The target was 3-hydroxylacyl-ACP dehydratase from Acinetobacter, and the binder was a nanobody. The site lay mostly across β-strands, where a hydrophobic patch was bordered by charged side chains, many of them acidic, and it extended to nearby loops and the target's N-terminus.

Target sequence: MNINENASQYIPHEAPMVFVDDLIEIFDQGALASLTIRPELLFCTAQGLPSWTSIELMAQTISAYSGRNGRQRGHTPRIGFLLGTRKLNLPVAFFELGSTLIIRIEQQYLHEGLGQFACEIEYQAHKISALLSVYEPTVDQDNKENT

Starting nanobody sequence: QVQLVESGGALVQPGGSLRLSCAASGFTDRIWAMRWYRQAPGKEREWVAAIHINFNVTTYEDSVKGRFTISRDDARNTVYLQMNSLKPEDTAVYYCAASTLTPDAKRDRAVAYKHWGQGTQVTVSS

This is the structural model for those sequences.
Amino acid sequence: MNINENASQYIPHEAPMVFVDDLIEIFDQGALASLTIRPELLFCTAQGLPSWTSIELMAQTISAYSGRNGRQRGHTPRIGFLLGTRKLNLPVAFFELGSTLIIRIEQQYLHEGLGQFACEIEYQAHKISALLSVYEPTVDQDNKENT
Amino acid sequence: QVQLVESGGALVQPGGSLRLSCAASGFTDRIWAMRWYRQAPGKEREWVAAIHINFNVTTYEDSVKGRFTISRDDARNTVYLQMNSLKPEDTAVYYCAASTLTPDAKRDRAVAYKHWGQGTQVTVSS
């Protein structure tokens, strides 16, 4: 599904910790998100956004994907936990100002709140990749009637 | 002026094969995905296959998995749909679509947008 939804509405983060701009595609087991590199982003320098922020970009995309799925079932965003990362590859040190990243996450499994995602970022001709393990506590039905 | 031109639609017998092409031209924005949809008479348009260009990831609707293959020409902005083991239920107008990230000054970011081709008719009948 092709969309253009502000990702911040689906995650518990607030400025200045919100990096990811929009969810641009949702599919059964994942999502794509976009981010345009602006000087106002946290940690951004004249050289651009340090590429080590990639893990946070991937994690926020997972959080937005999970939060969007939860909202469709009447849940509010919940805090998830990054348990670990593997196979991180950083071919560049910085993402240039004005560039637009595409972040892809794909769920490889989910069991009792524990998930593993294959994540990639497209930056120009480069691809950043990692495997992220996350935990989101299971949701009951406690918040759907709070209006 | 952006343009998507599908070609290769034809009449084929059941079990036959056909290769569709979609040529993209005039795009100044980055195309991040190319897609095939189809619409049979009296039915809703349905997604068939997609390729995410730089991730080089392909996805397929369940009924076409193993029979259809989406691919692209690295030297051209052209995407193909190889259709094998065609069935009468594959009869439809096939549409190409391109997804772009386009600068949007009001949102101070690039936003996703979708462009459509005009379609090519595929008919599978004995």

All structures and binding outcomes described here were computed, and none was measured in an assay. Residues are numbered sequentially along each chain, not by an antibody scheme. Each round compared a variant with the template, meaning the best design up to that point.

The first round put tyrosine in place of Trp32, a CDR1 residue that rested against the target's Ile24, Glu25, Leu32 and Ile102. Predicted affinity held level, and the template was kept. Tyrosine lost the contact with Glu25 but still reached the hydrophobic residues, which suggested that a smaller ring could cover this patch adequately.

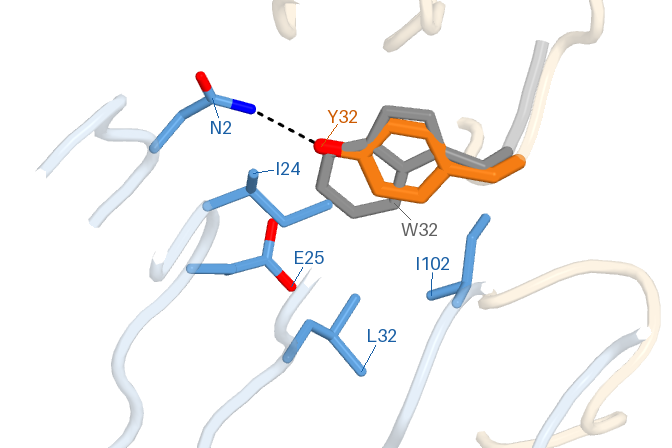
Tyrosine (new side chain, orange) in place of Trp32 (old side chain, gray), with target residues including Ile24, Leu32 and Ile102 in blue. Here and below, any dashes link polar atoms that lie close in one sampled model; the discussion ignores those that don't recur across predictions.

Next came methionine in place of Phe55 in CDR2, whose ring lay against the target's Ile102, Arg104, Glu120, Ile121 and Glu122. Predicted affinity fell sharply. The variant could not be placed reliably on the target, so its contacts were unknown, but a flexible chain may have been a poor substitute for a broad, rigid ring.

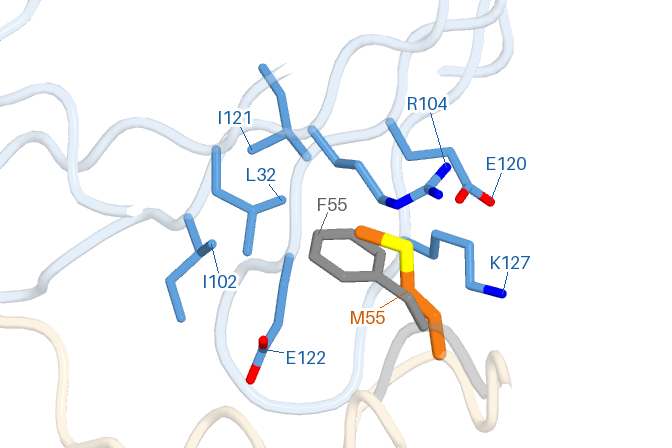
Methionine in place of Phe55, overlaid on the template's pose near target Ile102, Arg104 and Glu122.

Round three tried tyrosine in place of Arg109, a CDR3 residue that lay against the target's Asp21 and Asp22 and formed salt bridges with them. The result was a large fall in predicted affinity. No dependable binding arrangement emerged, plausibly because neutral tyrosine could not offer those acids a positive charge.

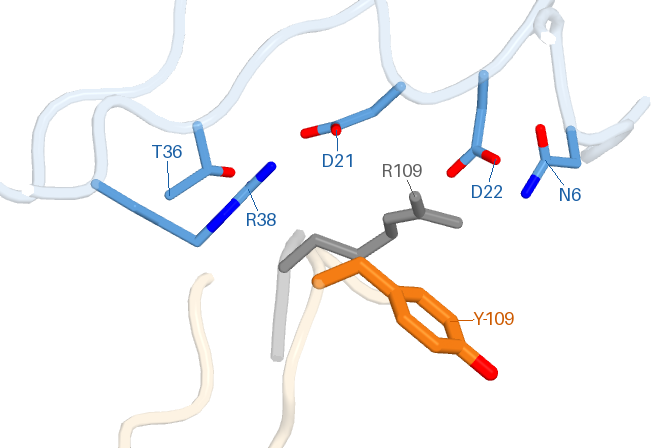
Tyrosine in place of Arg109, overlaid on the template's pose near target Asp21 and Asp22.

The fourth round put leucine in place of Phe55, the ring spanning the target's Ile102, Arg104 and Glu120 through Glu122. Predicted affinity dropped steeply, and the modelled complex was uncertain. Together with the methionine result, this implied that hydrophobic character alone was not enough here.

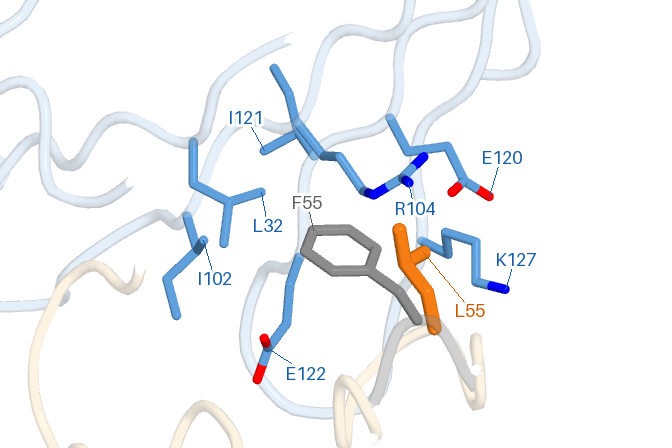
Leucine in place of Phe55, overlaid on the template's pose near target Ile102, Arg104 and Glu120.

In round five, glutamine stood in place of Ser99, a CDR3 residue hydrogen-bonded to the target's Asn2. Predicted affinity fell, leaving the starting design as the template. The new contacts could not be established, though the longer side chain may have fitted poorly where serine had made a short polar link.

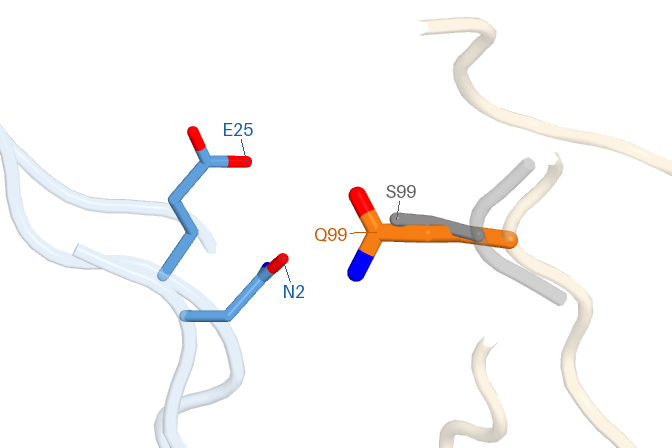
Glutamine in place of Ser99, with target Asn2 and Glu25.

Round six combined tyrosine in place of Trp32 with tyrosine in place of His52. The tryptophan had covered the target's Ile24, Glu25, Leu32 and Ile102, while the CDR2 histidine had hydrogen-bonded to Glu25. Predicted affinity rose, and both mutations entered the template.

Tyr52 kept the hydrogen bond and also pressed against the target's Glu25, Phe27 and Leu32, while Tyr32 made the same contacts as in round one. Elsewhere, the binder's Arg35 met target Asn2, and its Asn54 gained a backbone hydrogen bond with target Lys127. Binder Arg109 and Lys114 lost their packing against Asp22 and Asn2, respectively. Since Tyr32 alone had been neutral, the wider reach of Tyr52 was the likelier cause, although the pair may have acted together.

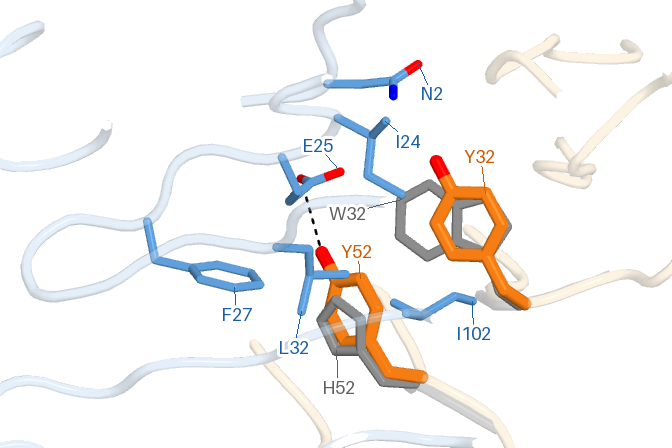
Tyrosines in place of Trp32 and His52, with target Ile24, Glu25, Phe27 and Leu32.

The seventh round introduced valine in place of Phe55, which in this template touched the target's Leu32, Ile102, Arg104, Glu120 and Glu122. Predicted affinity fell a long way. Valine reached only Arg104, and new contacts from the binder's Leu101 to target Ile24 and from its Lys114 to Asn2 did not compensate. All three aliphatic replacements pointed to a need for a broad aromatic face.

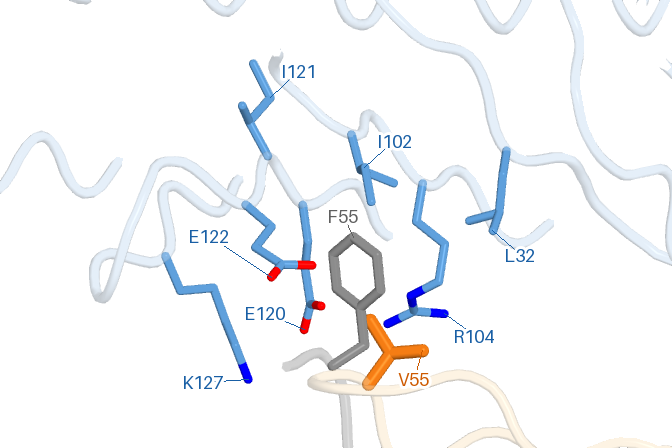
Valine in place of Phe55, with target Leu32, Ile102, Arg104 and Glu122.

Serine in place of Asp108 followed, at a CDR3 position that only grazed the target's Arg38. This lowered predicted affinity. Serine brushed Thr36 and Arg38, and binder Lys114 gained contact with target Asn2, none of which explained the loss.

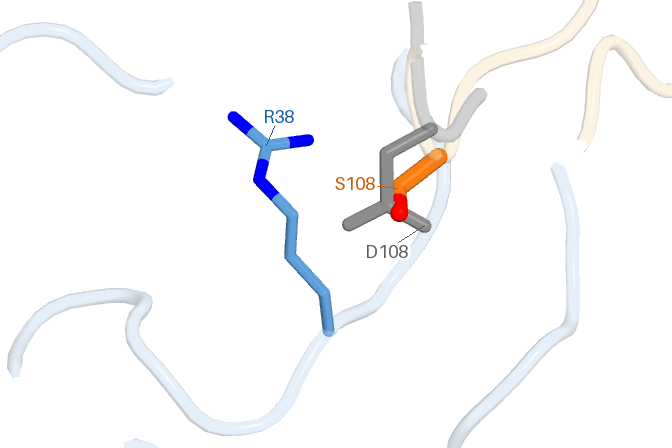
Serine in place of Asp108, with target Arg38.

Round nine put lysine in place of Tyr52, which hydrogen-bonded to the target's Glu25 and lay against Glu25, Phe27 and Leu32. Predicted affinity fell heavily, and the variant had no trustworthy placement. Although lysine could in principle pair with Glu25, the result suggested that this partly hydrophobic spot preferred a hydrogen-bonding ring to a flexible, charged chain.

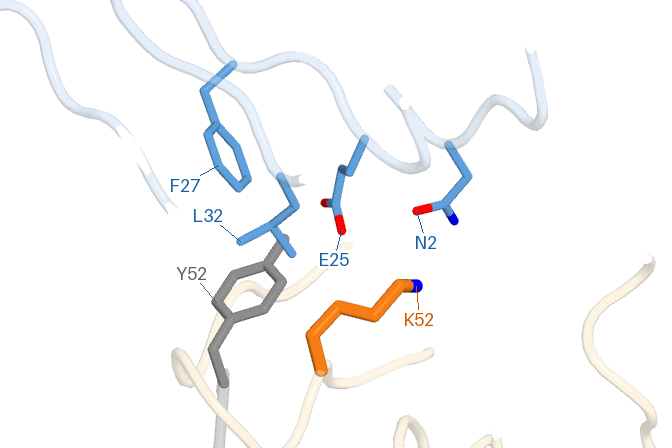
Lysine in place of Tyr52, with target Glu25, Phe27 and Leu32.

The tenth round paired phenylalanine in place of Tyr32 with glutamine in place of Asp108. The tyrosine had sat on the target's Ile24, Leu32 and Ile102, and the aspartate had scarcely reached Arg38. Predicted affinity declined, so neither mutation was kept. Phe32 retained the hydrophobic contacts and Gln108 made a backbone hydrogen bond with Arg38, leaving no visible cause. The earlier serine result cast suspicion on the loss of Asp108, but removal of the tyrosine hydroxyl could also have contributed.

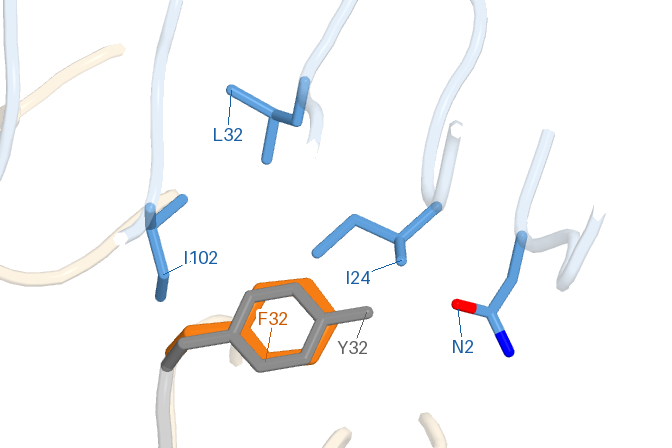
Phenylalanine in place of Tyr32, with target Ile24, Leu32 and Ile102.

Round eleven tested lysine in place of Tyr113, a CDR3 residue with no persistent contact on the target. There was no appreciable change in predicted affinity, and the template stood. Lysine found no lasting partner either, which probably explained why such different chemistry was tolerated.

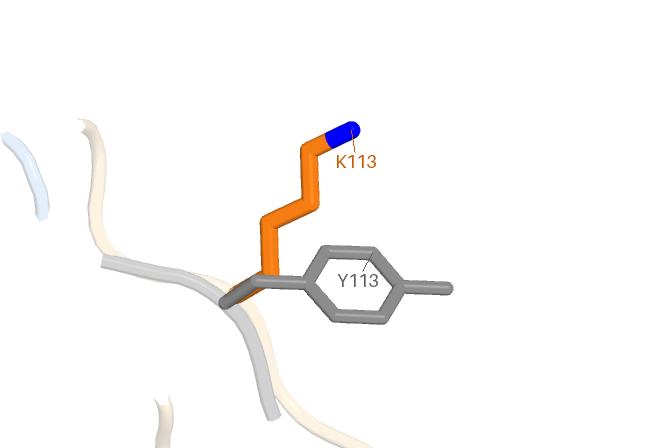
Lysine in place of Tyr113, with no target residue near enough to be drawn.

In round twelve, proline went in place of Ala112, a CDR3 residue touching the target's Ile24. Predicted affinity rose, and this variant became the template. Proline kept Ile24 and also lay against Asn4, while the binder's Tyr37 gained a hydrogen bond to target Asn2. The ring may have both filled space beside the target's N-terminus and restrained CDR3 in a suitable shape.

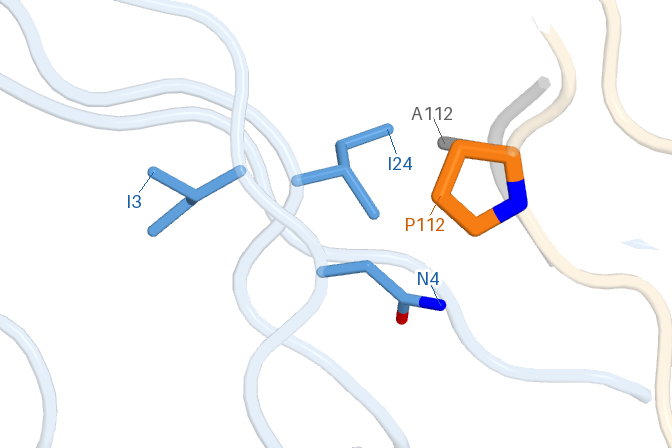
Proline in place of Ala112, with target Ile3, Asn4 and Ile24.

The thirteenth round put phenylalanine in place of Val57, a CDR2 residue that leaned on the target's Arg104. A rise in predicted affinity carried this mutation into the template. Phe57 stayed against Arg104 and extended to the target's Phe27. Aromatic rings pack well against both arginine and other rings, so spanning these neighbours was a likely source of the gain.

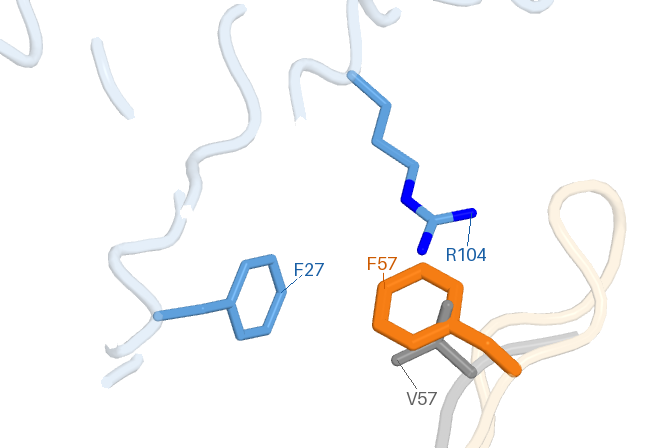
Phenylalanine in place of Val57, with target Phe27 and Arg104.

Valine was then tried in place of Lys114, a CDR3 residue that by now hydrogen-bonded to the target's Asn2. Predicted affinity was essentially unchanged, and lysine stayed. Valine made only glancing contact with Asn2, suggesting that the hydrogen bond had contributed little on balance.

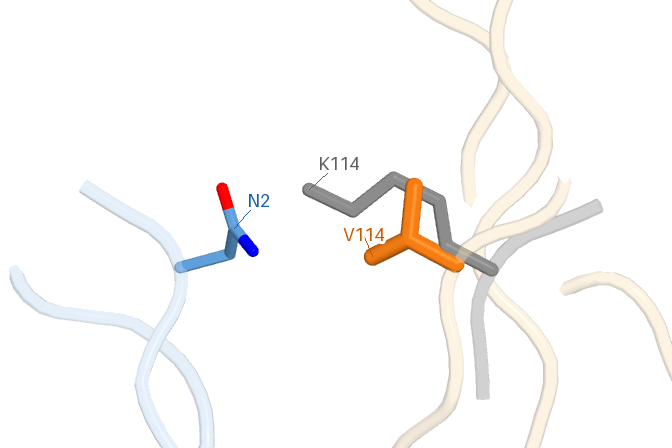
Valine in place of Lys114, with target Asn2.

Round fifteen combined histidine in place of Tyr52 with serine in place of Arg107. The tyrosine had hydrogen-bonded to the target's Glu25 and covered Glu25, Phe27 and Leu32, whereas the CDR3 arginine had merely skimmed Asn4. Predicted affinity stayed about level, and neither mutation was adopted.

His52 kept the bond to Glu25 and touched Phe27, Ser107 had no consistent partner, and binder Phe55 gained contact with target Ile121. This qualified the reading of round six. Tyrosine may have mattered less once Phe57 also covered Phe27, or Ser107 may have offset a loss, and the paired mutations could not distinguish these possibilities.

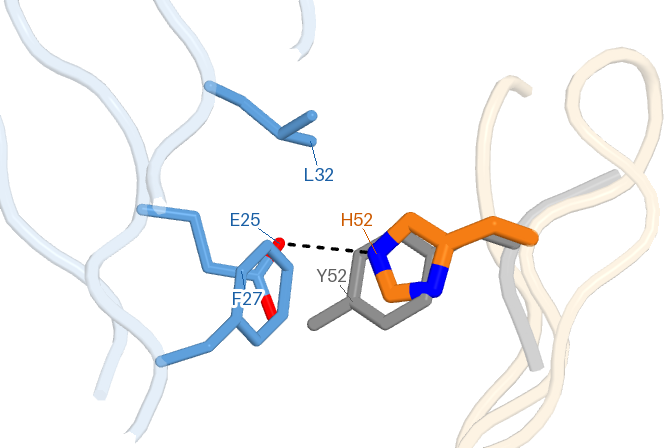
Histidine in place of Tyr52, with target Glu25, Phe27 and Leu32.

Round sixteen put valine in place of Asn54, a CDR2 residue that touched the target's Glu122 and made a backbone hydrogen bond with Lys127. Predicted affinity hardly moved, and the template was retained. Valine preserved both interactions and added Ile102, while binder Tyr32 picked up target Glu25. A bond made through the backbone can survive a change of side chain, which may account for the tolerance.

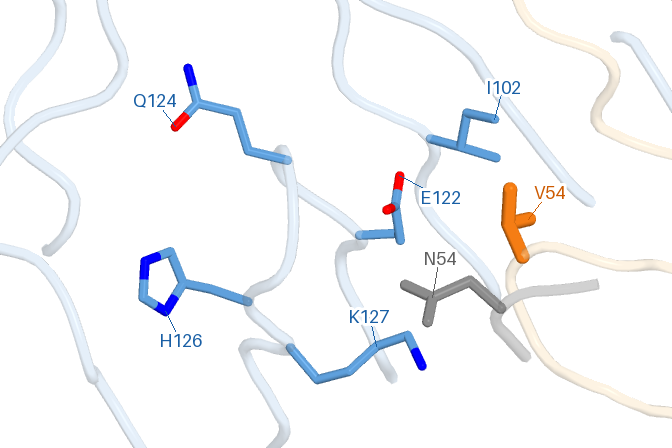
Valine in place of Asn54, with target Ile102, Glu122 and Lys127.

The best design overall was the template from round thirteen, which differed from the start by Tyr32, Tyr52, Phe57 and Pro112. Its predicted affinity was far above that of the starting nanobody, and its interface was modelled with confidence.

Final nanobody sequence: QVQLVESGGALVQPGGSLRLSCAASGFTDRIYAMRWYRQAPGKEREWVAAIYINFNFTTYEDSVKGRFTISRDDARNTVYLQMNSLKPEDTAVYYCAASTLTPDAKRDRAVPYKHWGQGTQVTVSS

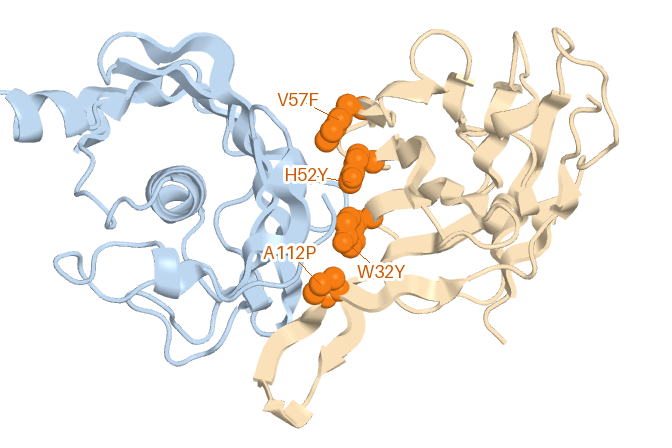
The whole final complex, with the target in pale blue, the binder in pale orange and the side chains that differ from the start as orange spheres.

The predictions favored aromatic coverage of the target's Ile24, Phe27, Leu32, Ile102 and Arg104. On the binder, that meant phenylalanine at 55 and 57, tyrosine or tryptophan at 32, and a ring at 52 able to hydrogen-bond to target Glu25, with tyrosine's advantage over histidine uncertain once Phe57 was present. Proline at 112 suited the edge by target Asn4 and Ile24.

Around this patch, the binder's Arg30, Arg35 and Arg109 formed salt bridges with the target's Glu122, Glu25 and Asp22, respectively, although only Arg109 was tested. Binder positions 54, 113 and 114 each tolerated the replacement tried. The predictions argued against aliphatic residues at 55, lysine at 52, glutamine at 99 and giving up the positive charge at 109. They also favored keeping Asp108, even though it sat near the like-charged target Glu40 and its contacts gave no reason for the preference.